The binder covers a surface of a glutathione S-transferase from Alphaproteobacteria where helical segments and strands present a mixture of hydrophobic, polar and acidic side chains. It is a nanobody (VHH) of 114 residues, and its starting design meets this surface mainly through the CDR2 and CDR3 loops. Every structure described here, and every gain, loss or lack of change, is computed rather than measured.

Target sequence: MIYKVLTADQLAEVERGGLMQAPVDIADGYVHFSTSKQVQETLSTWFWDQTGCVLVSVSSNDFGPDLKWEVSRGGDFFPHVYAEVREYHISSIWPLDEFDADGSPLAPEFVLRQPEPTSKPERKA

Starting design: DVQLQESGGGLVQAGGSLRLSCAASGSVSRLASMGWWRQAPGKEREFVARIYNTGYIYLADSVKGRFTISIDSAENTLALQMNRLKPEDTAVYYCFATRGQEYWGQGTQVTVSS

Co-folded model of the target and the binder:
């Protein structure tokens, strides 16, 4: 599974039959996702003090060659989807209603315990 | 392979209530969500309500406060309780389910008279 944070407005667009996308996805030309081990940093970096967000999961297997693991800041591989992502790709959804002391939304414990996809390249130790 | 069968449609007076049901059968394990879309004559299908396997519920603004969606996970049976019905709720109501793709029922007619 790979994960994406959506604002309330972005979720509403998906539910009306639109695309799952954020402004950065439009700018970059692919849909940004995080693994279970990357999601909390994403929340802390980009979503602090934001209420009404949800976390969605999609299967990394639903996109075939359109899923690409690309190196980003910090030298880790991040999952990028070069395809349209629609509501029917969603496997699960969680409201992000809990926050840490710094105002970052907390990822659900179930999500944090999940393994990363086996397709993720290994980093050299 | 998932099959969906709607029931509970009919004719009701404005201000009344109606309960739709949708039974899912076939390969129903690991369904991600189930829900309802509707289509009025001469209009495009519009989203009504969805419930995810986590219990998360999404309702269209036009039905919030009037419609309630629920699922019996043991029976894979979806219900839509429709209260304070209005003539503009008149439509064919389609059950749907998702698991990486969409599955659709045949639809059930709801007619709300003034």

Residues are numbered sequentially along each chain, without an antibody numbering scheme. Each variant adds a mutation to the working design, meaning the best binder so far, and is compared with it. The working design is initially the starting design.

## Variant 1: Y56S

When Y56S is introduced, the complex is predicted to be weaker. The binder's Y56, in CDR2, rests against a hydrophobic patch formed by the target's L11, V54, I93 and P95. With serine there, the binder cannot be placed reliably. Serine is probably too small and polar to cover this patch as an aromatic ring does, and tyrosine is retained.

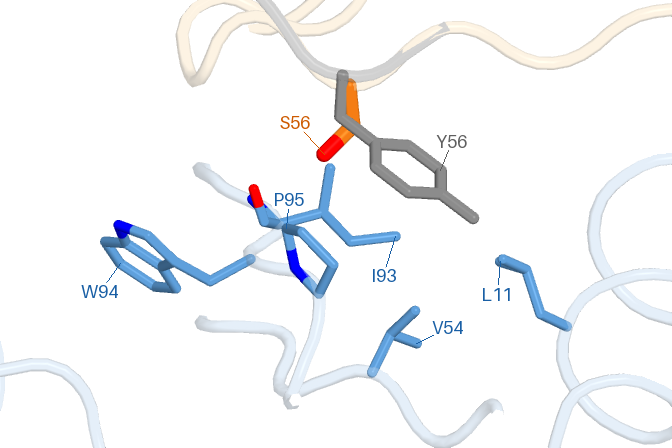
Y56S, laid onto the earlier design's pose, is shown with target residues L11, V54, I93, W94 and P95, with the old side chain in gray, the new one in orange and the target's residues in blue. Throughout, dashed lines are the polar contacts of just the one model drawn; only those that persist from model to model count as bonds in the text.

## Variant 2: G100E

The binder bearing G100E is predicted to engage the target less tightly than the working design does. G100, in CDR3, forms a backbone-to-backbone hydrogen bond with the target's Y88, whereas the variant has no dependable binding geometry. Such a close approach of main chains may leave little room for a side chain, or may need the flexibility of glycine. G100 stays.

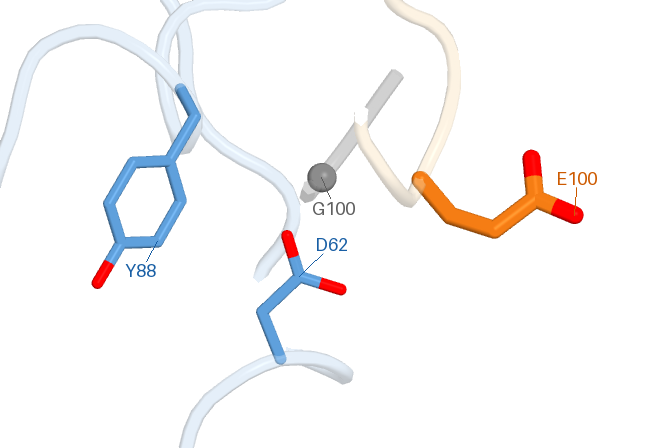
G100E is shown with target residues D62 and Y88.

## Variant 3: T54S

The T54S variant, modelled with the target, seems about the same as a binder and is not adopted. T54, in CDR2, lies against the target's S92 and hydrogen-bonds to the backbone of its I93. Serine keeps the hydrogen bond but gives up the packing, and the neighbouring binder residue N53 loses its bond to the target's S91 backbone. These losses apparently cost little.

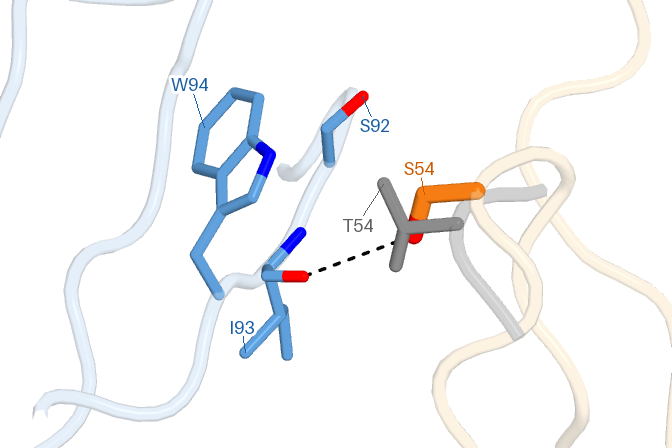
T54S is shown with target residues S92, I93 and W94.

## Variant 4: Y58K

In predicted binding, the Y58K variant underperforms the working design. Y58, in CDR2, lies across L11, A12 and E15 on a target helix. Lysine could in principle pair with E15, yet the variant's position on the target is uncertain. A narrow, flexible chain is likely a poor substitute for a broad ring on this surface, so Y58 is kept.

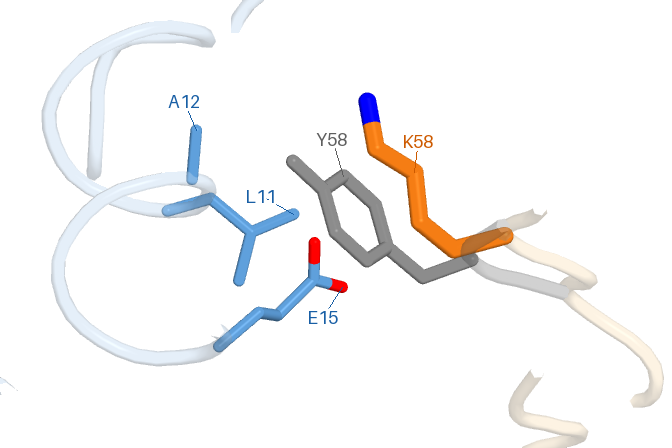
Y58K is shown with target residues L11, A12 and E15.

## Variant 5: T54N

With T54N, computed engagement of the target strengthens greatly. Like threonine, asparagine contacts the target's S92 and hydrogen-bonds to the I93 backbone. Elsewhere, the binder's N53 loses its bond to the target's S91 backbone, and its Y56 loses contact with the target's V54. An amide is well suited to pairing with a strand's backbone and may do so with better geometry, but the contacts alone do not explain the gain. T54N enters the working design.

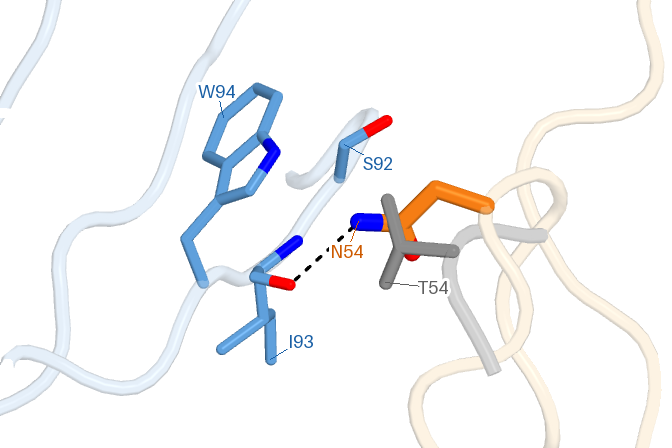
T54N is shown with target residues S92, I93 and W94.

## Variant 6: Y56F

For Y56F, predicted binding moves in neither direction. Phenylalanine sits against the target's L11, I93 and P95, just as tyrosine does in the working design. Together with the serine result, this suggests that the ring matters and the hydroxyl is dispensable. With no clear gain, the working design keeps Y56.

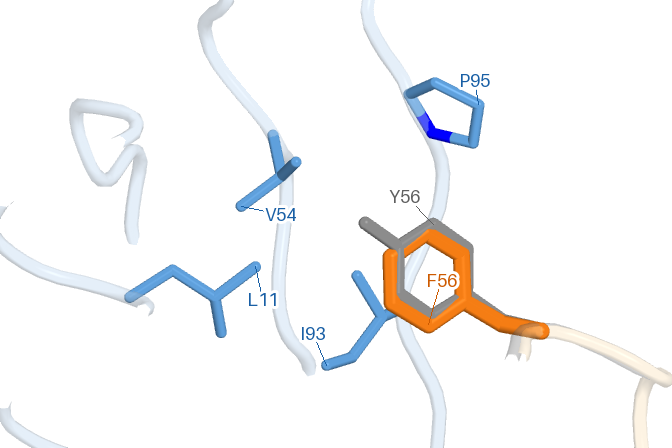
Y56F is shown with target residues L11, V54, I93 and P95.

## Variant 7: Y58M

When Y58M is introduced, the modelled complex is much weaker. The tyrosine ring that covers the target's L11, A12 and E15 gives way to a flexible hydrophobic chain, and no trustworthy arrangement emerges. As both methionine and lysine fall short, the site appears to need the shape of the ring more than hydrophobicity or positive charge. The mutation is dropped.

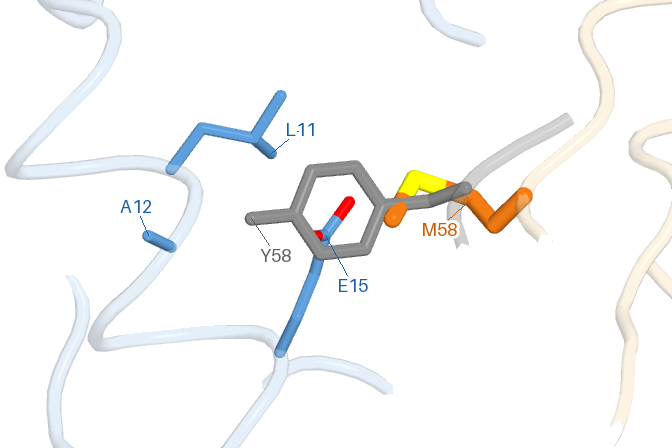
Y58M is shown with target residues L11, A12 and E15.

## Variant 8: R99K

The binder bearing R99K is expected to engage the target about as tightly as the working design does. R99, in CDR3, only grazes the target's Y88, and lysine makes no lasting contact with the target. Exchanging one flexible, positive side chain for another at the margin of the interface plausibly changes little. R99 remains.

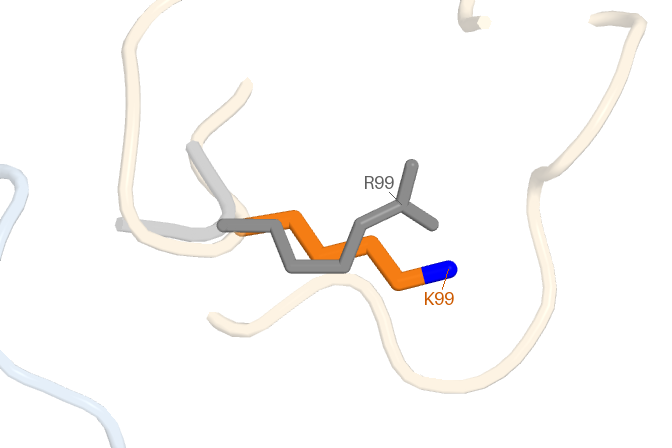
R99K is shown with no target residue close enough to be drawn.

## Variant 9: G100V

The G100V variant, modelled with the target, appears to be a far weaker binder. Glycine's main-chain hydrogen bond to the target's Y88 can no longer be assigned, because the binder's placement becomes doubtful. Valine branches close to the backbone and restricts its conformation. Since both a charged and a hydrophobic replacement do poorly, the likely requirement is for space or flexibility, and glycine is kept.

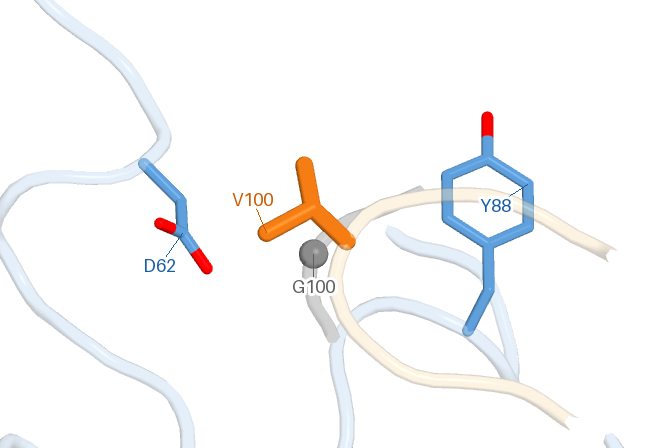
G100V is shown with target residues D62 and Y88.

## Variant 10: Y52D

The predicted binding of the Y52D variant falls far below that of the working design. Y52, in CDR2, hydrogen-bonds to the target's E15 and nestles against E15, I90 and I93. With aspartate, the model settles on no convincing complex. This short side chain probably leaves the isoleucines uncovered, and it also brings negative charge toward a glutamate. Y52 stays.

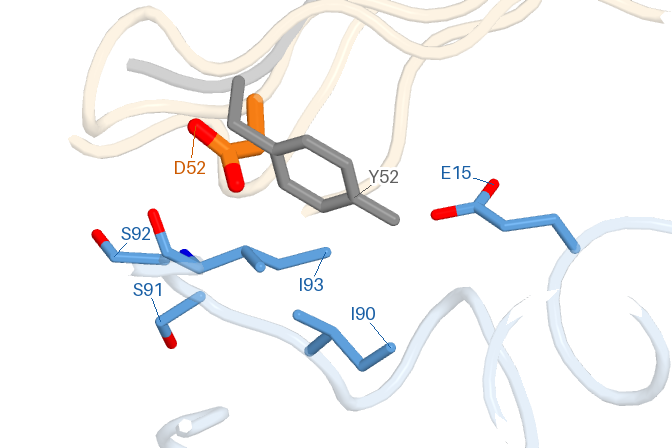
Y52D, laid onto the earlier design's pose, is shown with target residues E15, I90, S91, S92 and I93.

## Variant 11: T98K

With T98K, computed engagement of the target wanes sharply. T98, in CDR3, sits against the target's Y88, while the lysine variant cannot be positioned with any certainty. A long, charged chain may not fit where compact threonine meets the ring, even with the target's acidic E87 nearby. The mutation is not carried forward.

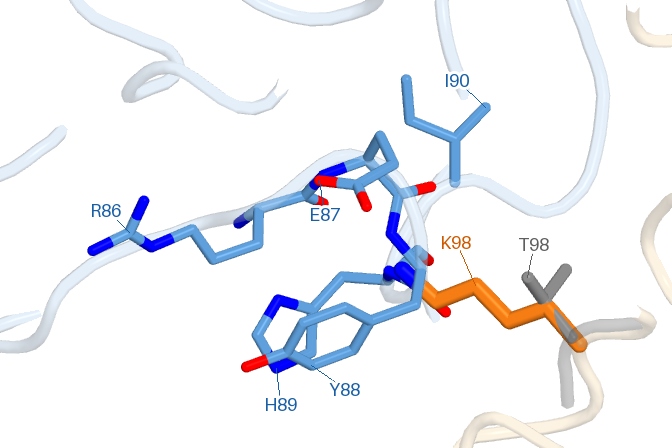
T98K, laid onto the earlier design's pose, is shown with target residues R86, E87, Y88, H89 and I90.

## Variant 12: Y52N

For Y52N, predicted binding goes steeply downward. Tyrosine's hydrogen bond to the target's E15 and its packing against I90 and I93 give way to an ill-defined complex. Asparagine is neutral, so charge repulsion is unlikely to be the whole explanation for the aspartate result. Both residues lack the reach and hydrophobic surface of tyrosine, which is retained.

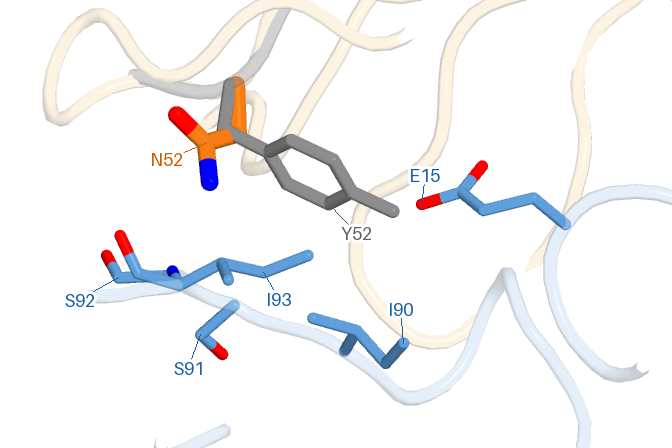
Y52N, laid onto the earlier design's pose, is shown with target residues E15, I90, S91, S92 and I93.

## Variant 13: E102R

When E102R is introduced, the complex is predicted to be much tighter. E102, in CDR3, leans on the target's Y88 but holds its negative charge close to the target's E87. Arginine preserves the Y88 contact and forms a salt bridge with E87. Turning a repulsion into an attraction is the likely source of the gain. The working design now carries T54N and E102R.

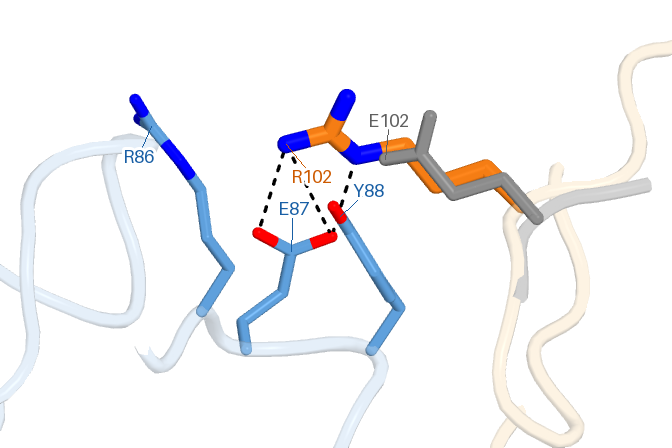
E102R is shown with target residues R86, E87 and Y88.

## Variant 14: Y52L

The binder bearing Y52L is predicted to engage the target far less tightly than the working design does. Leucine could suit the target's I90 and I93, but it has neither tyrosine's flat ring nor a group that can hydrogen-bond to E15. The variant finds no reliable orientation, suggesting that hydrophobicity alone is insufficient here. It is set aside.

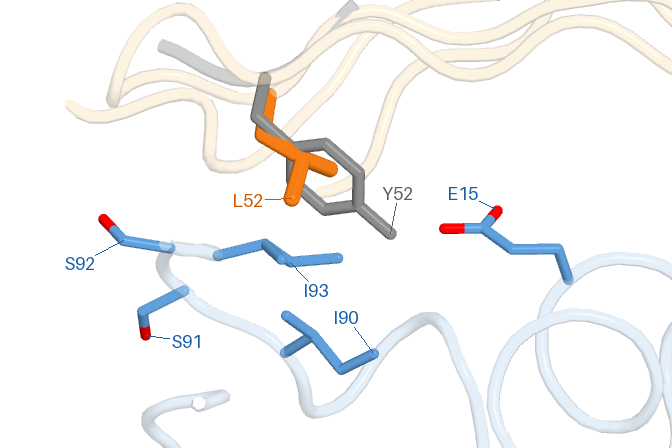
Y52L, laid onto the earlier design's pose, is shown with target residues E15, I90, S91, S92 and I93.

## Variant 15: Y56F

The Y56F variant, now modelled with E102R present, appears to be a stronger binder. The ring contacts the target's L11, I93 and P95 both before and after the mutation. Removing a hydroxyl may suit this hydrophobic patch, but the contacts do not show why a previously neutral mutation now helps. Y56F joins T54N and E102R in the working design.

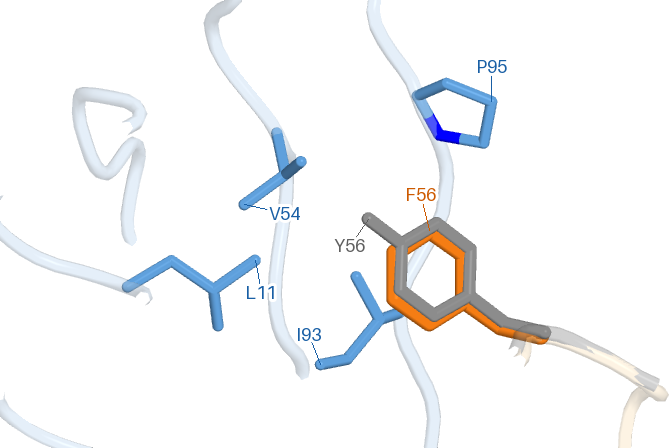
Y56F is shown with target residues L11, V54, I93 and P95.

## Variant 16: Y52N

Retested with E102R and Y56F in place, Y52N greatly underperforms the working design in predicted binding. The variant again lacks a credible position on the target. The gains elsewhere apparently cannot compensate for removing the tyrosine that links the target's E15 with I90 and I93, and Y52 remains.

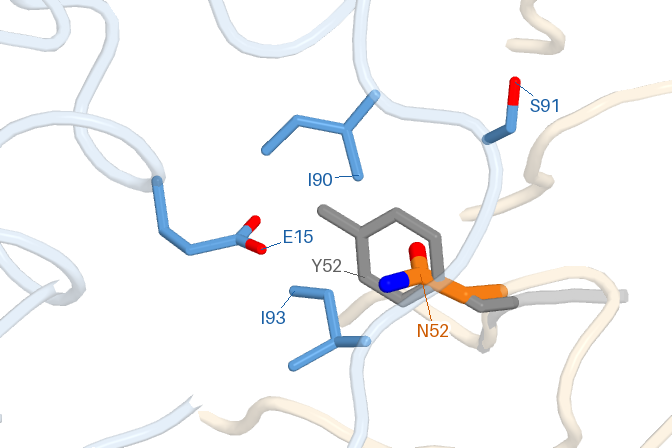
Y52N, laid onto the earlier design's pose, is shown with target residues E15, I90, S91 and I93.

## Variant 17: Y52R

With Y52R, computed engagement of the target drops markedly. Arginine is long and could pair with the target's E15, but its charged end is a poor partner for I90 and I93, and the binding mode is unresolved. Taken together, the substitutions suggest that this site needs both a ring for packing and a polar tip for E15. Tyrosine supplies both and is kept.

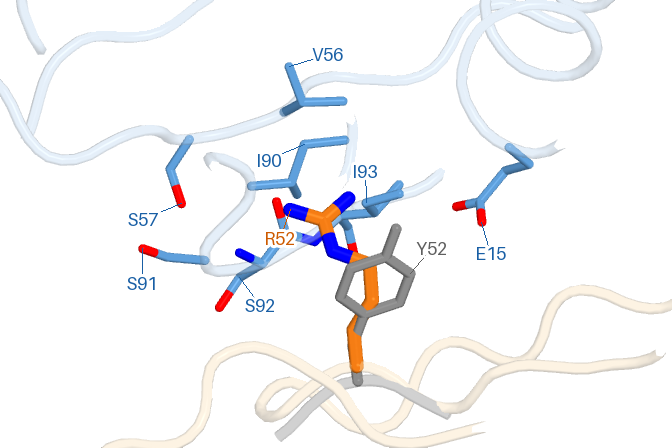
Y52R, laid onto the earlier design's pose, is shown with target residues E15, V56, S57, I90, S91, S92 and I93.

## Variant 18: R99W

For R99W, the predicted effect on binding is a large decrease. Tryptophan, like arginine, only brushes the target's Y88, so the contacts do not account for the loss. Because lysine is tolerated, the bulky ring may disturb the shape of CDR3, or the positive charge may matter. R99 is retained.

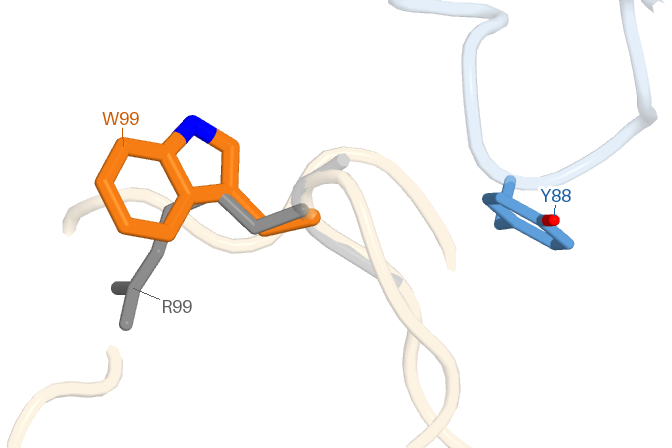
R99W is shown with target residue Y88.

## Variant 19: R102I

When R102I is introduced, the modelled complex is weaker. Isoleucine still lies against the target's Y88 but cannot form arginine's salt bridge with E87. Glutamate, isoleucine and arginine all reach Y88, so the advantage of arginine probably comes from its positive charge. R102 stays.

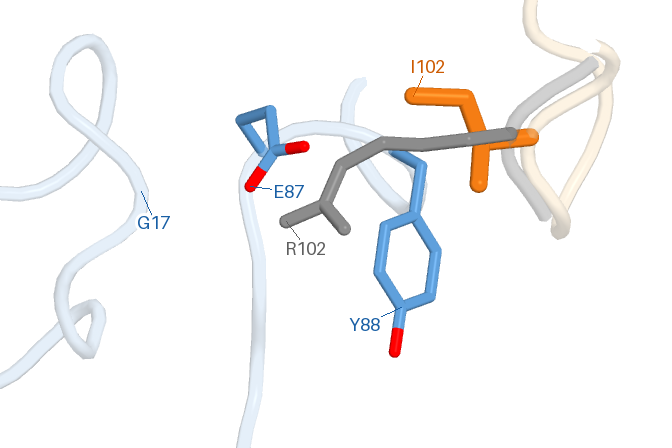
R102I is shown with target residues G17, E87 and Y88.

## The final design and the target's preferences

The best design overall carries T54N, Y56F and E102R. It is predicted to bind far better than the starting design, and its interface is modelled with confidence.

Final design: DVQLQESGGGLVQAGGSLRLSCAASGSVSRLASMGWWRQAPGKEREFVARIYNNGFIYLADSVKGRFTISIDSAENTLALQMNRLKPEDTAVYYCFATRGQRYWGQGTQVTVSS

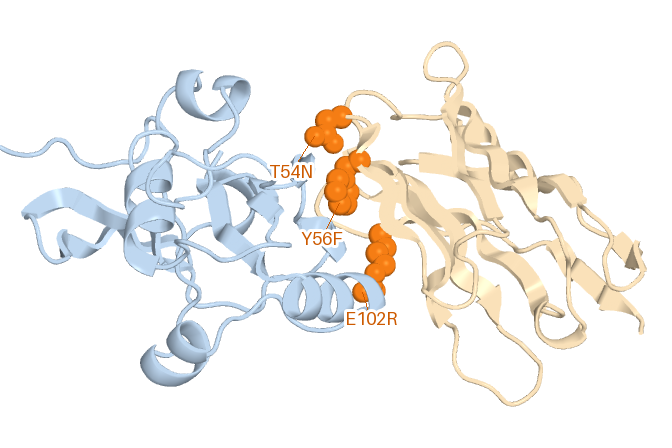
The whole final complex is shown with the target in pale blue, the binder in pale orange and the side chains that differ from the start as orange spheres.

Several supporting contacts are not tested by mutation. The binder's R50 forms salt bridges with the target's E15 and E87, and its A32 rests on the target's S91. In the framework, W37 meets the target's R16 and G17, and F47 meets its E15.

In CDR2, the predictions favor aromatic rings over the target's hydrophobic surface. Binder position 52 prefers tyrosine, which covers the target's I90 and I93 while hydrogen-bonding to E15. Position 58 prefers tyrosine against the target's L11, A12 and E15, and position 56 accepts either tyrosine or phenylalanine over L11, I93 and P95, with phenylalanine ahead in the final background. At position 54, asparagine is the favored partner for the target's I93 backbone.

In CDR3, the predictions favor a close fit around the target's Y88, with compact threonine at binder position 98, glycine at 100 for the backbone hydrogen bond, and arginine at 102 to pair with the target's E87. Position 99 accepts arginine or lysine. They disfavor non-aromatic replacements at 52, 56 and 58, lysine at 98, tryptophan at 99, added side chains at 100, and negative charge beside the target's E87.